# Binder replacements against a heptose bisphosphate phosphatase

The target is bacterial D,D-heptose 1,7-bisphosphate phosphatase.

Target sequence: MSGTRKAAFLDRDGVINIDHGYVYRWEDFEFVPGAVAAMRRLQEAGYLLVVVTNQSGIGRGMYGETDFQRLSAQLHEHLAAQGVRLAAIEHCPHLPDAQLPVYRIRCDCRKPAPGMLLRAARVLDIDLGGSVMFGDKASDIEAAQGAEVGRAFLLTPNGQGPLPELPPGLEASIAQSLAAAVDQLLTRR

Starting minibinder: NEDDEGDESAEEKAKRQERLRLLASELLSLVQTFAMQNLSGDDAKELRIAGGKVHERMLELIAQ

Here is the predicted structure of the unmutated complex.
């Protein structure tokens, strides 16, 4: 049976925070303008908020799992203080050419594979067909399509610059930022 | 020698280690979700950090 709860799957870097490259410390974590307010609006509309993020810096040895968990805890606490509650933070530390051998795995969780979305859906009883994905890369859209998520938005990285072009074979709405995408989503319902 | 027909080949050992690494990743995900669904404040932060440390130790042991 499919799940009963709709979710908003959110890429982290470039969507929630400015992608400064391998962000793993709270002091380097800078929110994209309007992202927190957009997340609150999604929550108010009944979406579980689920972060799904490739974190290849771990496999590359640039930071560790404990660094990522510490940052994630600080993010969760900061958002909760503003009335925004993340339901899950899924990450993938793997890549085929990881510098650290224990992460050199061809896994099913690294986007564009759908594994992080499918795992969250299993654990949280998510209705994937009633859910939405927001990402700034084609791999985010492909992961959503592979998980059969009902809607996807391809965003301009960091909410700054020209609107992205959707690669052939992928289906998504286009928006400047998470805030703009949420406006589109909620006014078309 | 490199292979021992009695238990497992080097290829079989590598596949077992890969399965264990994927299992360790799954367990970490479950711990993190549990913390986010059921705990708040310092307890949640402490559990998430401890989960990461346990995970890294598991990967070290699997590599042996």
């Amino acid at each position: 049976m499919s799940g009963t709860r709709k979710a908003a799957f959110l890429d982290r870097d470039g969507v929630i925070n400015i992608d400064h490259g391998y962000v793993y410390r709270w002091e380097d974590f800078e929110f994209v303008p309007g992202a927190v307010a957009a997340m609150r609006r999604l929550q108010e509309a009944g979406y579980l908020l689920v972060v799904v993020t490739n974190q290849s810096g771990i496999g590359r040895g640039m930071y560790g799992e404990t660094d990522f968990q510490r940052l994630s805890a600080q993010l969760h606490e900061h958002l909760a203080a503003q009335g925004v509650r993340l339901a899950a933070i899924e990450h993938c530390p793997h890549l085929p050419d990881a510098q650290l051998p224990v992460y050199r795995i061809r896994c099913d969780c690294r986007k564009p594979a759908p594994g992080m979305l499918l795992r969250a859906a299993r654990v949280l009883d998510i209705d994937l067909g009633g859910s939405v994905m927001f990402g700034d890369k084609a791999s985010d859209i492909e992961a959503a399509q592979g998980a059969e998520v009902g809607r996807a938005f391809l965003l301009t990285p960091n909410g700054q610059g020209p609107l992205p072009e959707l690669p052939p074979g992928l289906e998504a709405s286009i928006a400047q930022s998470l805030a703009a995408a949420v406006d589109q989503l909620l006014t078309r319902r | 020698n490199e292979d021992d027909e009695g238990d497992e080949s080097a290829e079989e050992k590598a596949k077992r280690q890969e399965r264990l690494r994927l299992l360790a990743s799954e367990l970490l995900s479950l711990v993190q979700t549990f913390a986010m669904q059921n705990l708040s404040g310092d307890d949640a932060k402490e559990l998430r950090i401890a989960g990461g440390k346990v995970h890294e130790r598991m990967l070290e042991l699997i590599a042996q």

All structures and binding changes here are predictions, not measurements.

## I49W

Problem: Keep, cut or indifferent: what is the call on binder replacement I49W?

Solution: Indifferent; predicted binding is flat, so I49 stays. On binder helix 2, isoleucine rests against target R70, while tryptophan finds no steady partner. That contact seems dispensable.

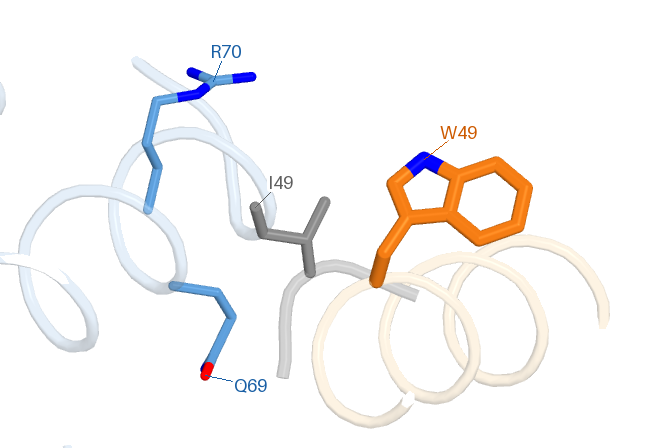
I49W near target Q69 and R70, with the old side chain gray, the new one orange and target residues blue. Throughout, dashed lines are the polar contacts of just the one model drawn; a bond that most other predictions lack is treated as absent in the text.

## H55N

Problem: Does H55N make the association less stable?

Solution: No, it is predicted to be more stable, and this mutant becomes the best design so far. Both side chains lie against target E65. Binder Q32 gains a hydrogen bond to the target's I89 backbone, so the smaller asparagine may help indirectly.

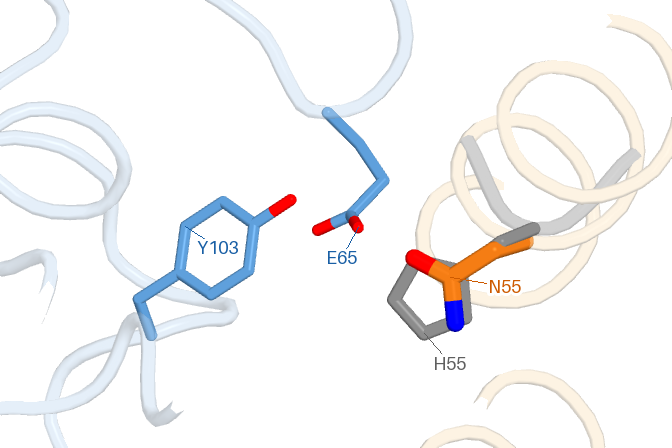
H55N near target E65 and Y103.

## L59F

Problem: Should I worry that L59F might wreck binding?

Solution: Yes, predicted binding worsens sharply, so L59 stays. Both residues touch target V102 and Y103, leaving the drop unexplained by contacts. The rigid ring may fit this loosely hydrophobic patch poorly.

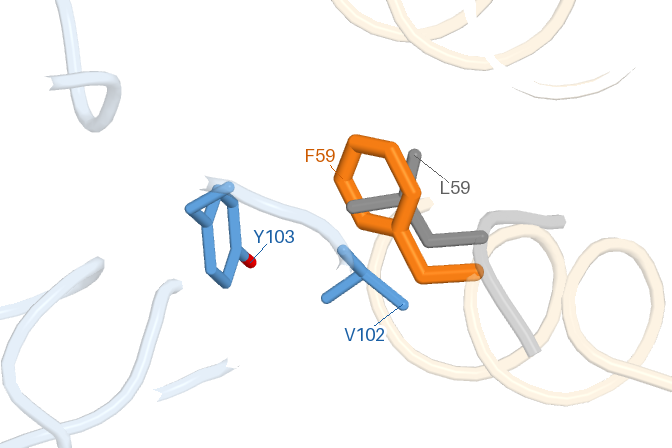
L59F near target V102 and Y103.

## Q32H

Problem: Does Q32H give better affinity than the best design so far?

Solution: No, predicted affinity is far poorer, and Q32 stays. From binder helix 1, glutamine hydrogen-bonds to target Q69 and the I89 backbone. The mutant cannot be placed reliably, perhaps because a ring crowds this spot.

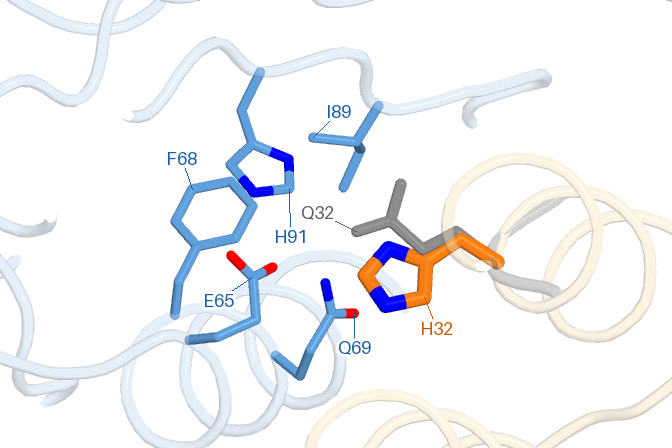
Q32H, overlaid on the earlier design's pose, near target Q69, I89 and H91.

## G52A and K53E

Problem: Keep, cut or indifferent on G52A with K53E?

Solution: Keep both; predicted binding improves. Binder G52 only grazes the target, whereas alanine's methyl settles against target E65 and T66. Binder position 53 largely loses its contact with T66. Alanine may fill a gap and steady the helix, but neither replacement is tested alone.

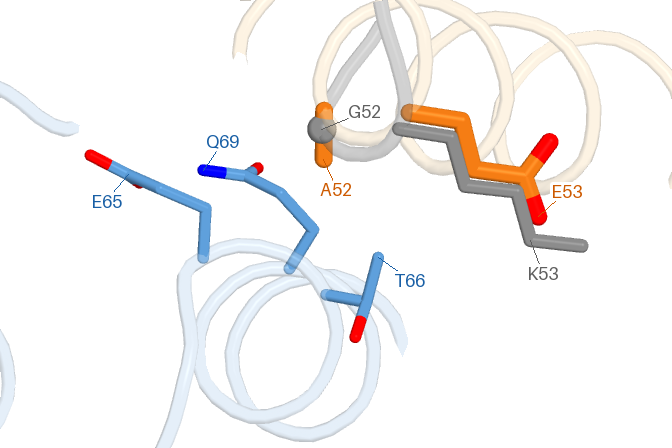
G52A and K53E near target E65, T66 and Q69.

## L28E and I49F

Problem: Do L28E and I49F destabilize the association?

Solution: Yes, greatly in the prediction, so both are dropped. Binder L28 lies against target E65, and glutamate there brings two negative charges together. Binder F49 retains isoleucine's contacts with target Q69 and R70. Repulsion is plausible, though the replacements are not separated.

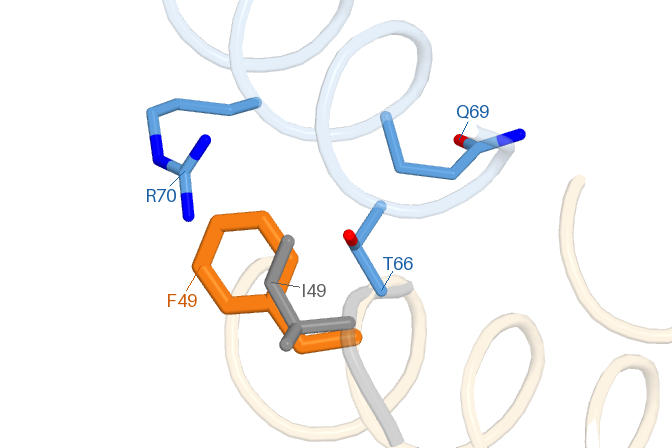
I49F near target T66, Q69 and R70.

## S29E and R48Y

Problem: Could S29E with R48Y damage binding?

Solution: Yes, predicted binding is far worse, and neither is kept. Binder S29 hydrogen-bonds to target E90 and R119, and binder R48 leans on target A73. The mutant has no reliable placement. Glutamate might repel E90, or tyrosine might crowd the target helix.

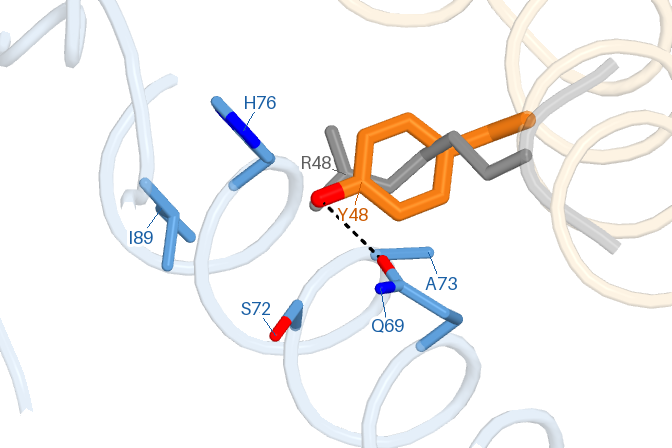
R48Y near target Q69, S72, A73 and H76.

## R21A

Problem: Does R21A raise affinity over the best design so far?

Solution: No, predicted affinity is about equal, so R21 stays. Alanine mostly gives up arginine's packing against target V102 and I105. Binder E18 gains a hydrogen bond to the target's R106 backbone, which may compensate.

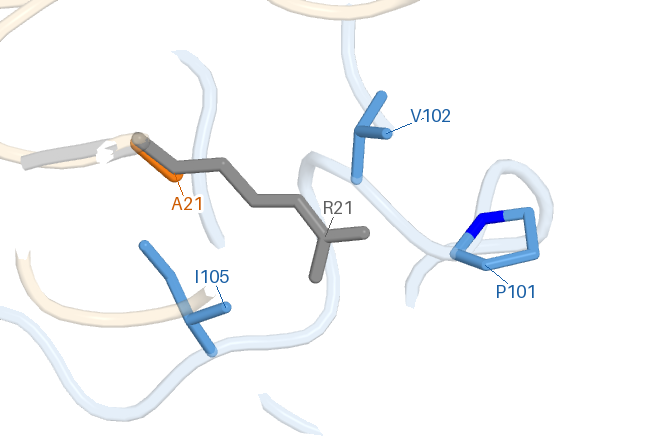
R21A near target P101, V102 and I105.

## Q32S

Problem: What is the call on Q32S?

Solution: Keep; predicted binding improves. Serine only brushes target Q69 and I89, surrendering glutamine's hydrogen bond to Q69, while binder R48 gains one to that residue. Together with Q32H, this suggests that a small side chain suits position 32.

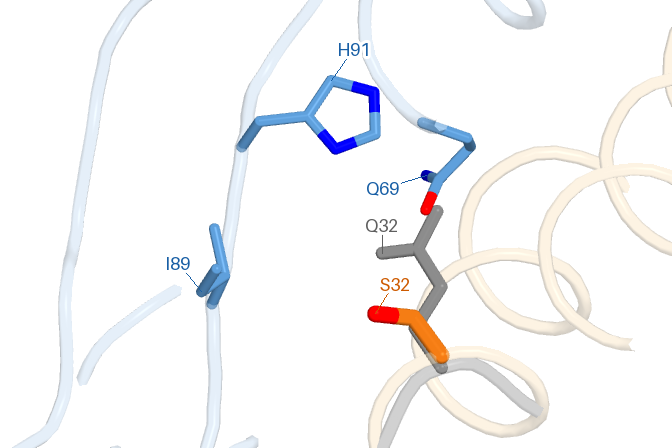
Q32S near target Q69, I89 and H91.

## I49V

Problem: Is the association less stable with I49V?

Solution: No, predicted stability is about the same, and I49 stays. Isoleucine here touches target T66, Q69 and R70, which the shorter valine hardly reaches. Again, this packing appears to contribute little.

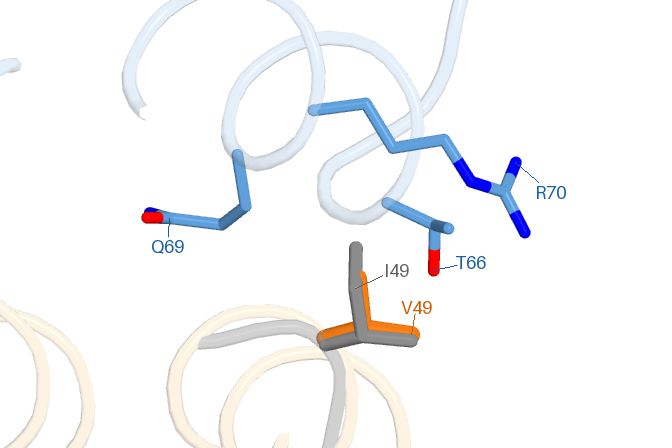
I49V near target T66, Q69 and R70.

## K45A and I49V

Problem: Should I fear for binding with K45A and I49V?

Solution: No, they are predicted to leave it much as it is, and the pair is not adopted. Binder A45 loses most of lysine's contact with target A73, and binder V49 again only skims the target helix. Both positions seem peripheral.

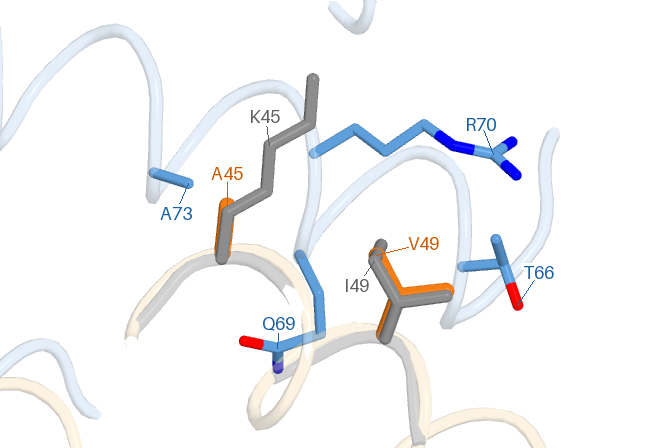
K45A and I49V near target T66, Q69, R70 and A73.

## Q37Y and I49Q

Problem: Do Q37Y and I49Q improve affinity?

Solution: No, predicted affinity is far poorer, and both are discarded. Binder Q37 hydrogen-bonds to target R85 and the A87 backbone and rests on L124, while binder I49 touches target T66, Q69 and R70. No dependable pose emerges for the mutant. Position 49's earlier tolerance casts suspicion on Q37Y, without isolating it.

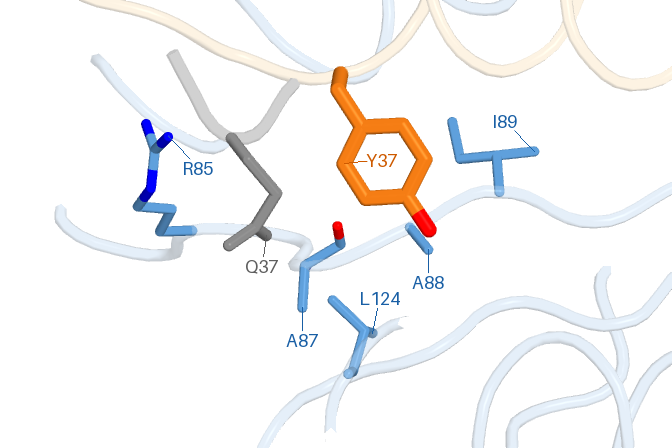
Q37Y, overlaid on the earlier design's pose, near target R85, A87 and L124.

## K45A and R48M

Problem: Keep, cut or indifferent on K45A with R48M?

Solution: Keep both; predicted binding improves. Binder M48 trades arginine's hydrogen bond to target Q69 for packing across S72 and A73, while binder A45 scarcely reaches A73. Flexible, nonpolar methionine may suit these small target residues, although R48M is never tested alone.

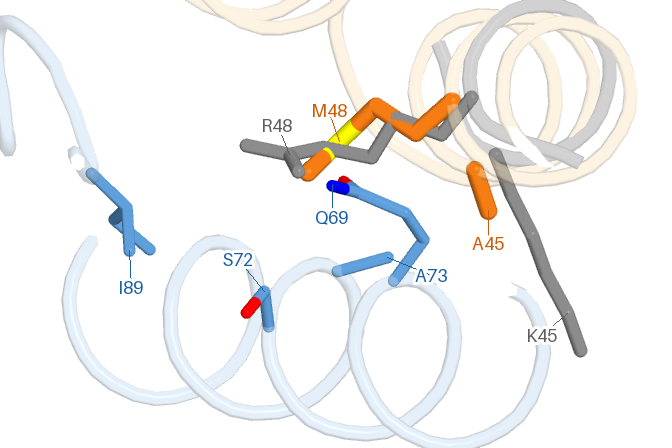
K45A and R48M near target Q69, S72 and A73.

## S29K

Problem: Does S29K make the complex less stable?

Solution: Yes, predicted stability falls, so S29 stays. Lysine exchanges serine's hydrogen bond to target E90 for a salt bridge and bonds to the H91 backbone. However, binder L22, T33 and E56 each lose a packing contact. The longer side chain may shift the binder, and its charge sits near target R119.

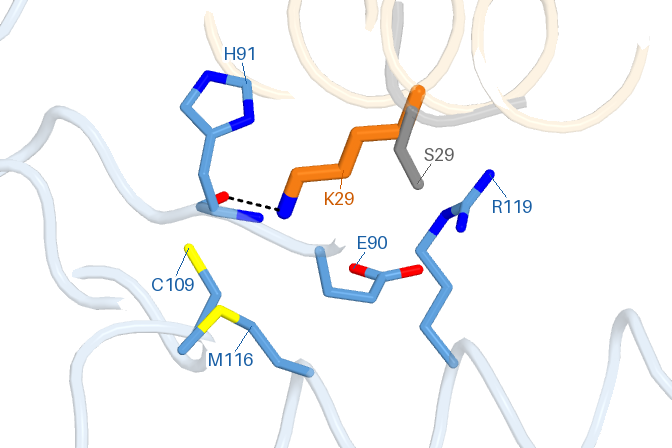
S29K near target E90, H91 and R119.

## E53Y

Problem: Is E53Y a threat to binding?

Solution: No, predicted binding barely changes, and E53 stays. Glutamate and tyrosine both merely graze target T66, suggesting that this position lies at the interface's edge.

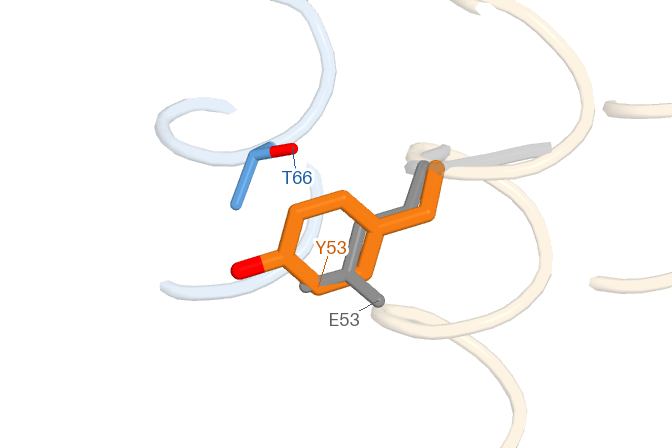
E53Y near target T66.

## What this target wants

The best design overall carries Q32S, K45A, R48M, G52A, K53E and H55N. It has a confidently modelled interface and far better predicted binding than the start.

Final sequence: NEDDEGDESAEEKAKRQERLRLLASELLSLVSTFAMQNLSGDDAAELMIAGAEVNERMLELIAQ

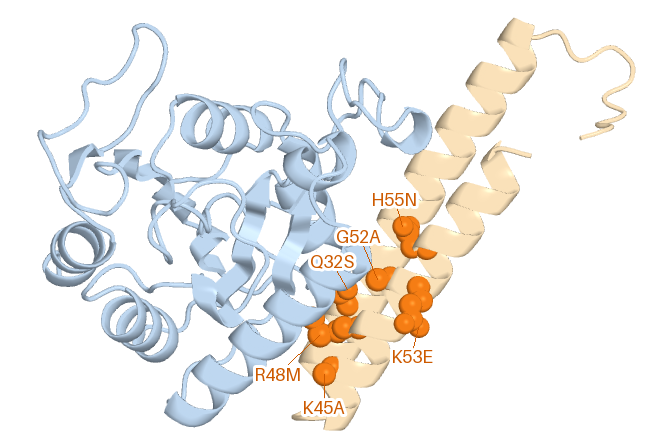
The final complex, with the target pale blue, the binder pale orange and side chains that differ from the start as orange spheres.

On binder helix 1, the predictions favor small polar residues: S29 bonding to target E90, and S32, which bonds to target Q69 in the final model. They support retaining uncharged L28 beside target E65 and Q37 at the target's A87 backbone. Binder M36, never varied, packs against target H76, L86, A88 and I89.

On helix 2, the favored design places M48 over target S72 and A73, compact A52 and N55 near target E65, and L59 against target Y103. Binder E56, also unvaried, bonds to the backbone of target E65 and T66. Binder positions 21, 45, 49 and 53 appear more forgiving.

The predictions argue against histidine at 32, phenylalanine at 59 and lysine at 29. Less certainly, since these appear only in pairs, they discourage glutamate at 28 or 29 and tyrosine at 37 or 48.